The target is the copper chaperone CopZ from a Clostridiaceae bacterium.

Target sequence: MSGQNIAFNVEGMSCEHCVNAIKAALTKLNGVYDVIVDLNSKRVAVEYDEERVSADILRETIEDAGYKVR

Starting antibody Fv, numbered sequentially along each chain: VH: QVQLVESGGGVVRPGRSLRLSCAASGFTFSDFMMNWVRQAPGKGLEWVAYIKKDGSIKYYRDSVKGRFTISRDDSKNTLYLQMNSLRTEDTAVYYCARFPAVVQTDRGPEVEGPVWGLGTTVTVSS VL: DIVMTQSPLSLSVTPGEPASISCRSSQSLLQLSGNNDLDWYLQKPGHSPQLLIYLRSKRASGVPDRFSGSGSGTEYTLKISRVEAEDVGVYYCMQTRRNRRTFGQGTKLEIK

The two are predicted to dock like this:
């Protein structure tokens, strides 16, 4: 496995539509292998290849979808 | 110009050691993972070892694990392969390689092309 | 490790005719994005390998459009629509899904 795992605390997630939007945005990126969004804990967990996509790009992708990352 | 230049190959008897060096130029060496790939005479390409860009993780093919050590010195833009307890089946041309880097940007994936050296020959014979 | 199996291991082609090389992986190389972590290399006689195709189907800079890659998951194909004399060499697929890269055995292409 060449992947890393990271989790983001994400504000503004209030519904299943938010979950699907974040998943859709992250899964389009090259090097993302799994995305788990937990609405109750407000966390987004990503398995990714750090050689292809940076944690900064993952964070920016969530923010560009309209959600604040802490 | 982007370049990798290997050195340190030679002819040695089984059980001996060699240290290969690979000098990088024309790119920011510290930004890239690096690999050694070998090719025995008349045979295919065989990945040997990997080192993460910060040096924290190293992988080896099973047949060299415990005998070979990959390392890097970013201040010298140099990749190394320490080869101990050499065997005749280690005879090959050894390439230093930066594999293609397909990096996600805000505009989508972009490719940084591969860089391979010309190789350095290691011959292990009695 | 992900095992890569190429076929054929050797082929002889008349200039101007098509060629097709298959590569199979022991595990899926598919990303969630739909990208496939499979590259193709050509090693010309006396040279180090050169990249032809990355992410299954994207041509590297300077690679003619007669080269194309296809497939998904565990099965992949490199096609050359019309073989030219300069295409002689050994073709390798390589999986990039894991940092422990693995190559196929190689396919030697010769001109008849």
């Amino acid at each position: 496995m060449s992947g890393q795992n990271i989790a983001f605390n994400v504000e503004g997630m209030s519904c299943e539509h938010c979950v699907n939007a974040i998943k859709a945005a992250l899964t389009k990126l090259n090097g993302v292998y799994d995305v788990i969004v937990d609405l109750n804990s407000k966390r987004v967990a990503v398995e990714y290849d750090e050689e292809r996509v940076s944690a900064d790009i993952l964070r920016e992708t969530i923010e560009d979808a309209g959600y604040k990352v802490r | 110009q982007v370049q990798l230049v290997e050195s340190g190959g030679g002819v040695v008897r089984p059980g001996r050691s060699l240290r290969l060096s690979c000098a990088a130029s024309g790119f920011t060496f510290s930004d890239f993972m690096m690999n050694w790939v070998r090719q025995a005479p008349g045979k295919g390409l065989e990945w040997v070892a990997y080192i993460k860009k910060d040096g924290s993780i190293k992988y080896y093919r099973d047949s060299v694990k415990g005998r070979f050590t990959i390392s890097r010195d970013d201040s010298k833009n140099t990749l190394y392969l320490q080869m101990n307890s050499l065997r005749t089946e280690d005879t090959a041309v050894y390439y230093c390689a930066r594999f293609p880097a397909v990096v996600q940007t805000d505009r989508g994936p972009e490719v940084e092309g591969p860089v391979w050296g010309l190789g350095t020959t290691v011959t292990v014979s009695s | 490790d992900i095992v890569m199996t190429q076929s054929p291991l050797s082929l002889s082609v008349t200039p101007g005719e098509p060629a097709s090389i298959s590569c199979r992986s022991s595990q899926s190389l598919l990303q969630l994005s739909g990208n496939n972590d499979l590259d193709w290399y050509l090693q010309k006689p006396g040279h180090s390998p050169q990249l032809l195709i990355y992410l299954r189907s994207k041509r590297a800079s300077g690679v003619p459009d007669r080269f194309s890659g296809s497939g998904s998951g565990t099965e992949y194909t490199l096609k050359i629509s019309r073989v030219e004399a300069e295409d002689v060499g050994v073709y390798y697929c390589m999986q990039t899904r894991r940092n422990r890269r693995t190559f196929g055995q190689g396919t030697k292409l010769e001109i008849k």

All structures here are modeled, and every statement about binding is a prediction drawn from them, not a measurement.

## Candidate 1: H:Asp106Leu

The edit H:Asp106Leu replaces a CDR-H3 aspartate that grazes Ile57 (H: and L: mark the binder's heavy and light chains; unprefixed residues are the target's). For this edit, predicted binding is higher. Leucine rests against Ile57 and Glu60, probably suiting this partly nonpolar helix surface better than a carboxylate does. Elsewhere, H:Tyr50 gains a hydrogen bond to Glu51. This becomes the working design.

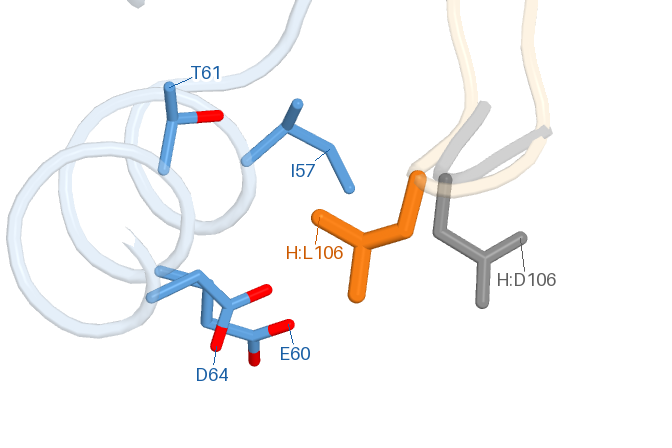
H:Asp106Leu beside Ile57, Glu60, Thr61 and Asp64, with the old side chain gray, the new one orange and target residues blue. These views use one predicted model apiece and draw its polar contacts as dashes; a bond that most other predictions lack is treated as absent in the text.

## Candidate 2: L:Arg100Glu

L:Arg100Glu reverses the charge of a CDR-L3 residue lying against Met1. The thing to know about this edit is that it weakens the modeled interaction. Glutamate finds no lasting contact, and the H:Tyr50 bond to Glu51 disappears. Added negative charge may be unwelcome at this acidic site. The working design keeps its arginine.

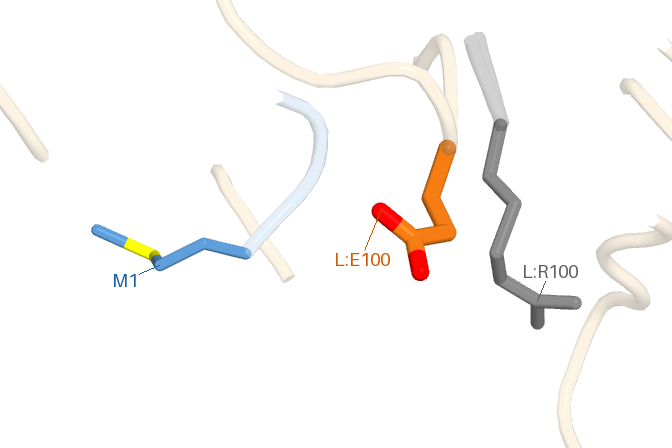
L:Arg100Glu with target Met1.

## Candidate 3: L:Leu55His

L:Leu55His changes a CDR-L2 leucine that brushes Asn30 and Arg52. With it, the predicted association deteriorates sharply, and the edit is dropped. No reliable bound arrangement emerges, and such light contacts do not explain so large a loss.

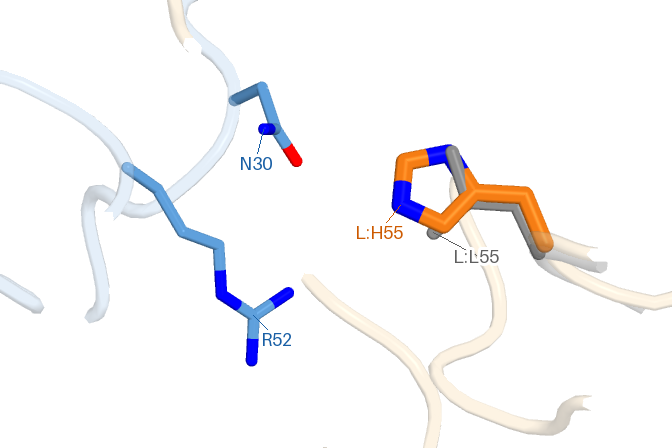
L:Leu55His near target Asn30 and Arg52.

## Candidate 4: H:Lys52Ser and L:Arg98His

H:Lys52Ser removes a salt bridge partner of Glu50, while L:Arg98His replaces a side chain resting on Met1. For this pair, computed binding is far lower, and neither edit is kept. The binder's placement becomes uncertain. Losing two positive charges may matter, but the effects cannot be separated.

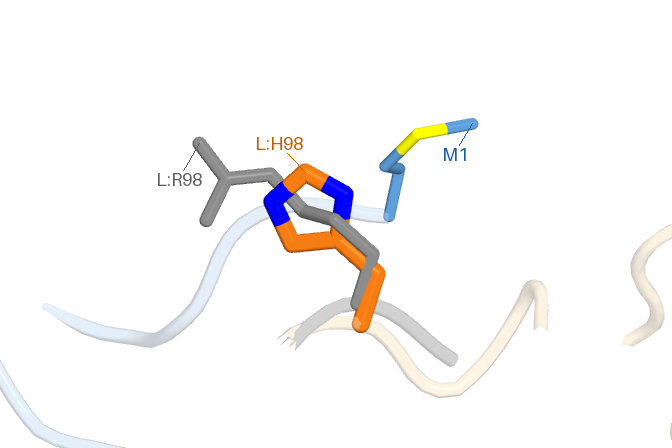
L:Arg98His near target Met1, laid onto the working design's pose.

## Candidate 5: H:Lys52Arg and L:Asp37Trp

H:Lys52Arg preserves the charge that pairs with Glu50. L:Asp37Trp replaces a CDR-L1 aspartate that hydrogen-bonds to Tyr33 and forms a salt bridge with Arg52. The point to note is that together they greatly weaken the predicted interaction, leaving no trustworthy complex. A bulky, neutral indole cannot replace that salt bridge, which is a plausible cause, though the arginine may contribute. Both are set aside.

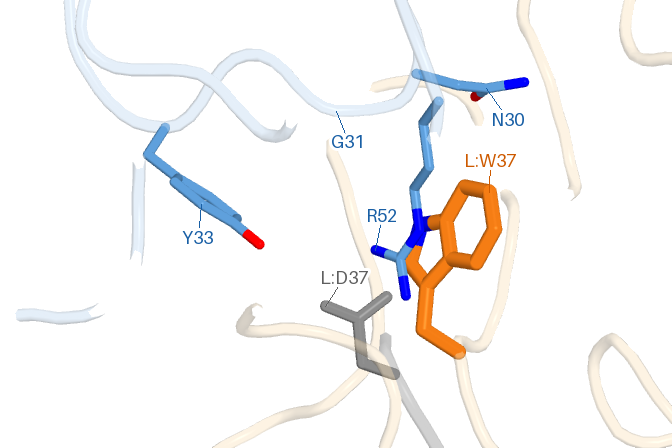
L:Asp37Trp among target Asn30, Gly31, Tyr33 and Arg52.

## Candidate 6: L:Gln31His and L:Asp37Gln

L:Gln31His changes a CDR-L1 glutamine that hydrogen-bonds to Asn30 and the Gly31 backbone and lies against Tyr33. L:Asp37Gln neutralizes the partner of Arg52 and Tyr33. With both, the modeled association deteriorates severely. No dependable pose results, perhaps because this polar network needs precise geometry and charge, although neither edit can be blamed alone. The working design stands.

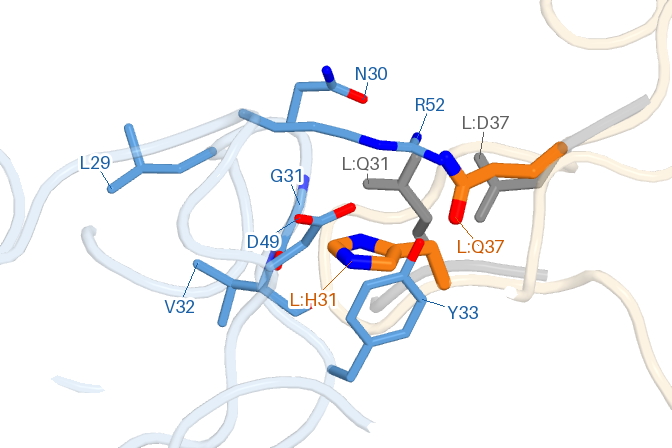
L:Gln31His and L:Asp37Gln laid onto the working design's pose, near target Asn30, Gly31, Tyr33 and Arg52.

## Candidate 7: H:Tyr59Arg and H:Val103Ala

H:Tyr59Arg replaces a CDR-H2 tyrosine that touches Met1 and hydrogen-bonds to its backbone. H:Val103Ala trims a CDR-H3 valine that skims Glu51 and Arg52. For this pair, predicted binding is higher, and both edits enter the working design. Arginine only brushes Met1, alanine only brushes Arg52, and H:Tyr50 loses its bond to Glu51, so the contacts do not explain the gain.

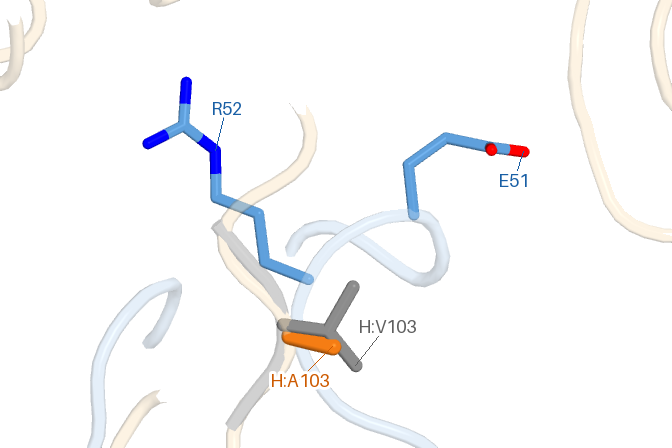
H:Val103Ala beside target Glu51 and Arg52.

## Candidate 8: H:Arg59Tyr and H:Val102Leu

H:Arg59Tyr restores tyrosine where arginine grazes Met1, and H:Val102Leu enlarges a CDR-H3 residue with a backbone hydrogen bond to Asn30. The thing to know is that the pair greatly weakens the computed interaction. Tyrosine regains its bond to Met1, but the bond to Asn30 goes, and L:Leu32 loses its hold on Val32. The larger leucine may shift the loops, though it is not tested alone. Neither edit is retained.

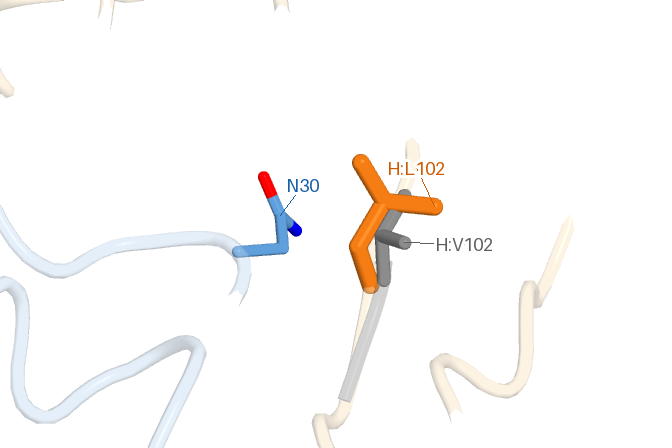
H:Val102Leu with target Asn30.

## Candidate 9: L:Gln31Leu

L:Gln31Leu removes the amide that bonds to Asn30 and the Gly31 backbone. With this single edit, the predicted association deteriorates steeply, and the binder cannot be placed reliably. Leucine is similar in size, but its side chain makes no hydrogen bonds, suggesting that bulk alone is insufficient here. Glutamine stays.

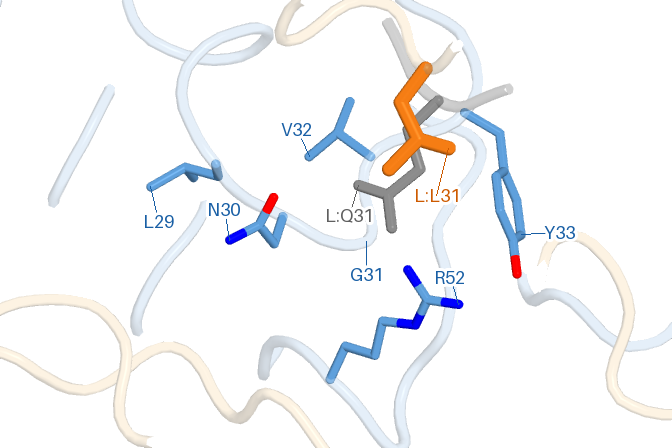
L:Gln31Leu against target Asn30, Gly31 and Tyr33.

## Candidate 10: H:Tyr50Leu and H:Arg59Lys

H:Tyr50Leu and H:Arg59Lys alter two CDR-H2 residues that just reach Met1. For these edits, modeled binding is lower, so both are discarded. Neither new side chain holds a target contact. Losing the tyrosine, which bonds to Glu51 in some models, may contribute.

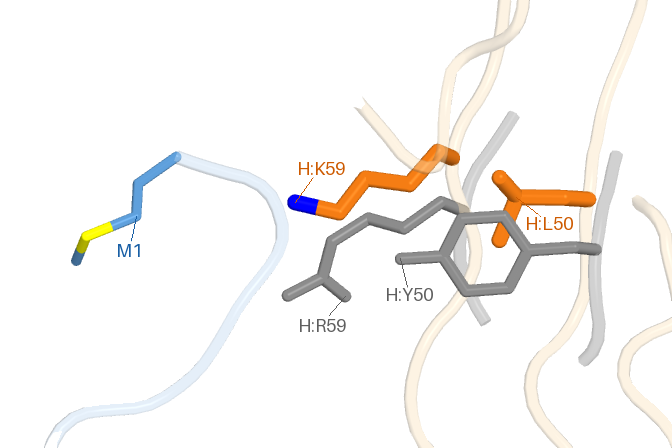
H:Tyr50Leu and H:Arg59Lys near target Met1.

## Candidate 11: H:Gln104Met and L:Asn99Leu

H:Gln104Met replaces a CDR-H3 glutamine that nestles against Leu29, Asn30 and Val53 and hydrogen-bonds to the backbones of Asn30 and Arg52. L:Asn99Leu changes a CDR-L3 residue in faint contact with Glu51. What matters is that the pair weakens the predicted interaction drastically, with no credible pose. Methionine lacks the hydrogen-bonding amide, a possible cause that this pairing cannot isolate. The working design is unchanged.

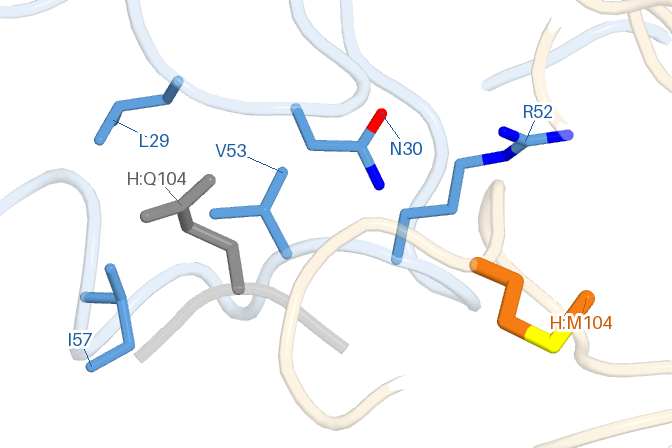
H:Gln104Met laid onto the working design's pose, near target Leu29, Asn30, Arg52 and Val53.

## Candidate 12: L:Arg98Ile

L:Arg98Ile replaces a CDR-L3 arginine that now only grazes Ser2. With isoleucine, the computed association deteriorates greatly, and the edit is rejected. The pose is unresolved. That small contact does not account for the loss, though attraction between arginine and the acidic target might.

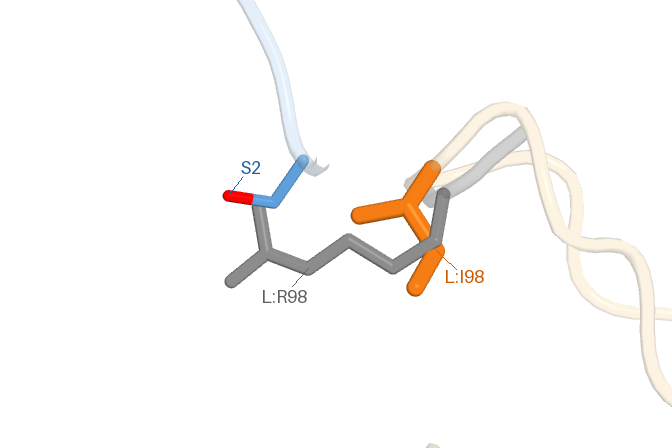
L:Arg98Ile near target Ser2, laid onto the working design's pose.

## Candidate 13: H:Gln104Gly

H:Gln104Gly deletes the side chain lying among Leu29, Asn30 and Val53. For this edit, predicted binding is much lower, and no convincing complex forms. Glycine gives up the packing and the side-chain bond to Asn30, and probably loosens the loop too. Glutamine is kept.

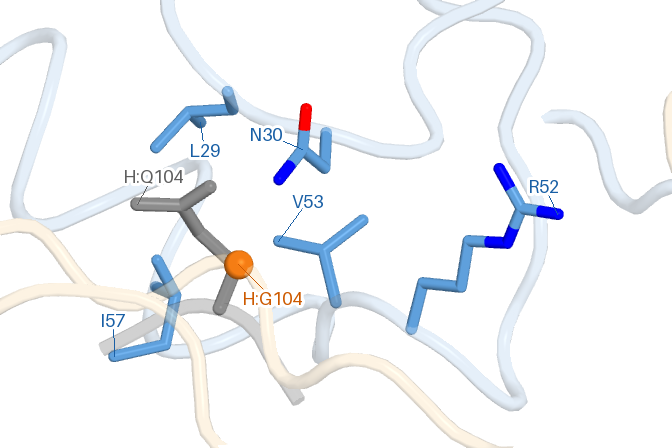
H:Gln104Gly among target Leu29, Asn30, Arg52 and Val53.

## Candidate 14: L:Ser33Asp

L:Ser33Asp changes a CDR-L1 serine that touches Lys28 and shares a backbone hydrogen bond with Thr27. The thing to know is that it severely weakens the modeled interaction, leaving the pose in doubt. Despite the nearby lysine, a carboxylate may sit poorly against the backbone carbonyls at this helix end. Serine remains.

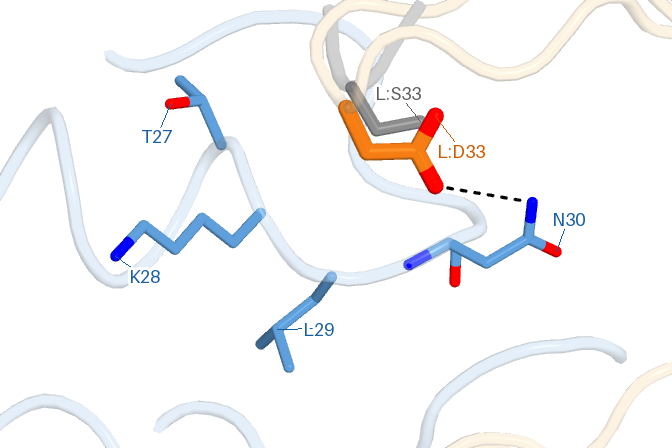
L:Ser33Asp beside target Thr27, Lys28, Leu29 and Asn30.

## Candidate 15: H:Arg59Tyr and L:Asn99Lys

H:Arg59Tyr and L:Asn99Lys replace residues that lightly touch Met1 and Glu51, respectively. With them, the predicted association improves, and both join the working design. Lysine forms salt bridges with Asp49 and Glu51, H:Tyr50 again bonds to Glu51, and H:Tyr59 has no stable contact. Charge pairing with this acidic loop is the likely reason, although the lysine is not tested alone.

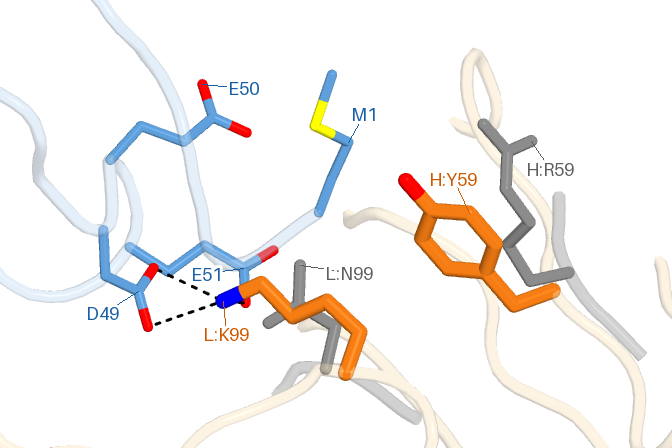
L:Asn99Lys and H:Arg59Tyr with target Met1, Asp49, Glu50 and Glu51.

## Candidate 16: L:Gln31Thr and L:Arg98Leu

L:Gln31Thr shortens the residue engaging Asn30, Gly31 and Tyr33. L:Arg98Leu removes an arginine that now lies against Met1 and bonds to its backbone. For this pair, computed binding is far lower, and neither edit is adopted. Threonine holds no contact, leucine scarcely reaches Met1, and H:Val102 loses its bond to Asn30. Threonine is probably too short, but either edit could contribute.

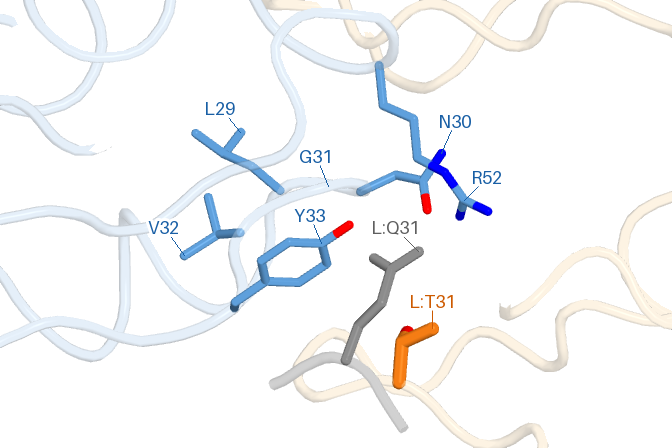
L:Gln31Thr near target Asn30, Gly31 and Tyr33.

## What CopZ wants from a binder

Candidate 15 is the best overall, with predicted binding far above that of the start. It carries H:Val103Ala, H:Asp106Leu and L:Asn99Lys.

Final sequence: VH: QVQLVESGGGVVRPGRSLRLSCAASGFTFSDFMMNWVRQAPGKGLEWVAYIKKDGSIKYYRDSVKGRFTISRDDSKNTLYLQMNSLRTEDTAVYYCARFPAVAQTLRGPEVEGPVWGLGTTVTVSS VL: DIVMTQSPLSLSVTPGEPASISCRSSQSLLQLSGNNDLDWYLQKPGHSPQLLIYLRSKRASGVPDRFSGSGSGTEYTLKISRVEAEDVGVYYCMQTRRKRRTFGQGTKLEIK

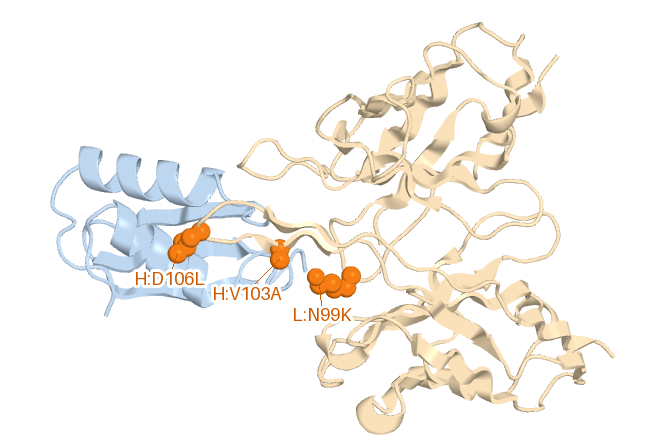
The whole final complex, with the target pale blue, the binder pale orange and side chains that differ from the start as orange spheres.

The predictions favor a polar core around Asn30, held by the amides of L:Gln31 and H:Gln104 and a backbone bond from H:Val102. Beside it, L:Asp37 pairs with Arg52, and the small L:Ser33 fits against Thr27 and Lys28. They also favor positive side chains facing the Asp49 to Glu51 loop, as H:Lys52 and L:Lys99 provide, and a nonpolar one such as H:Leu106 against Ile57.

The same predictions argue against replacing either glutamine, removing the charge of L:Arg98 or L:Arg100, putting aspartate in place of L:Ser33, or swapping L:Leu55 for histidine. Enlarging H:Val102 and neutralizing L:Asp37 also look unfavorable, though that evidence comes only from paired edits.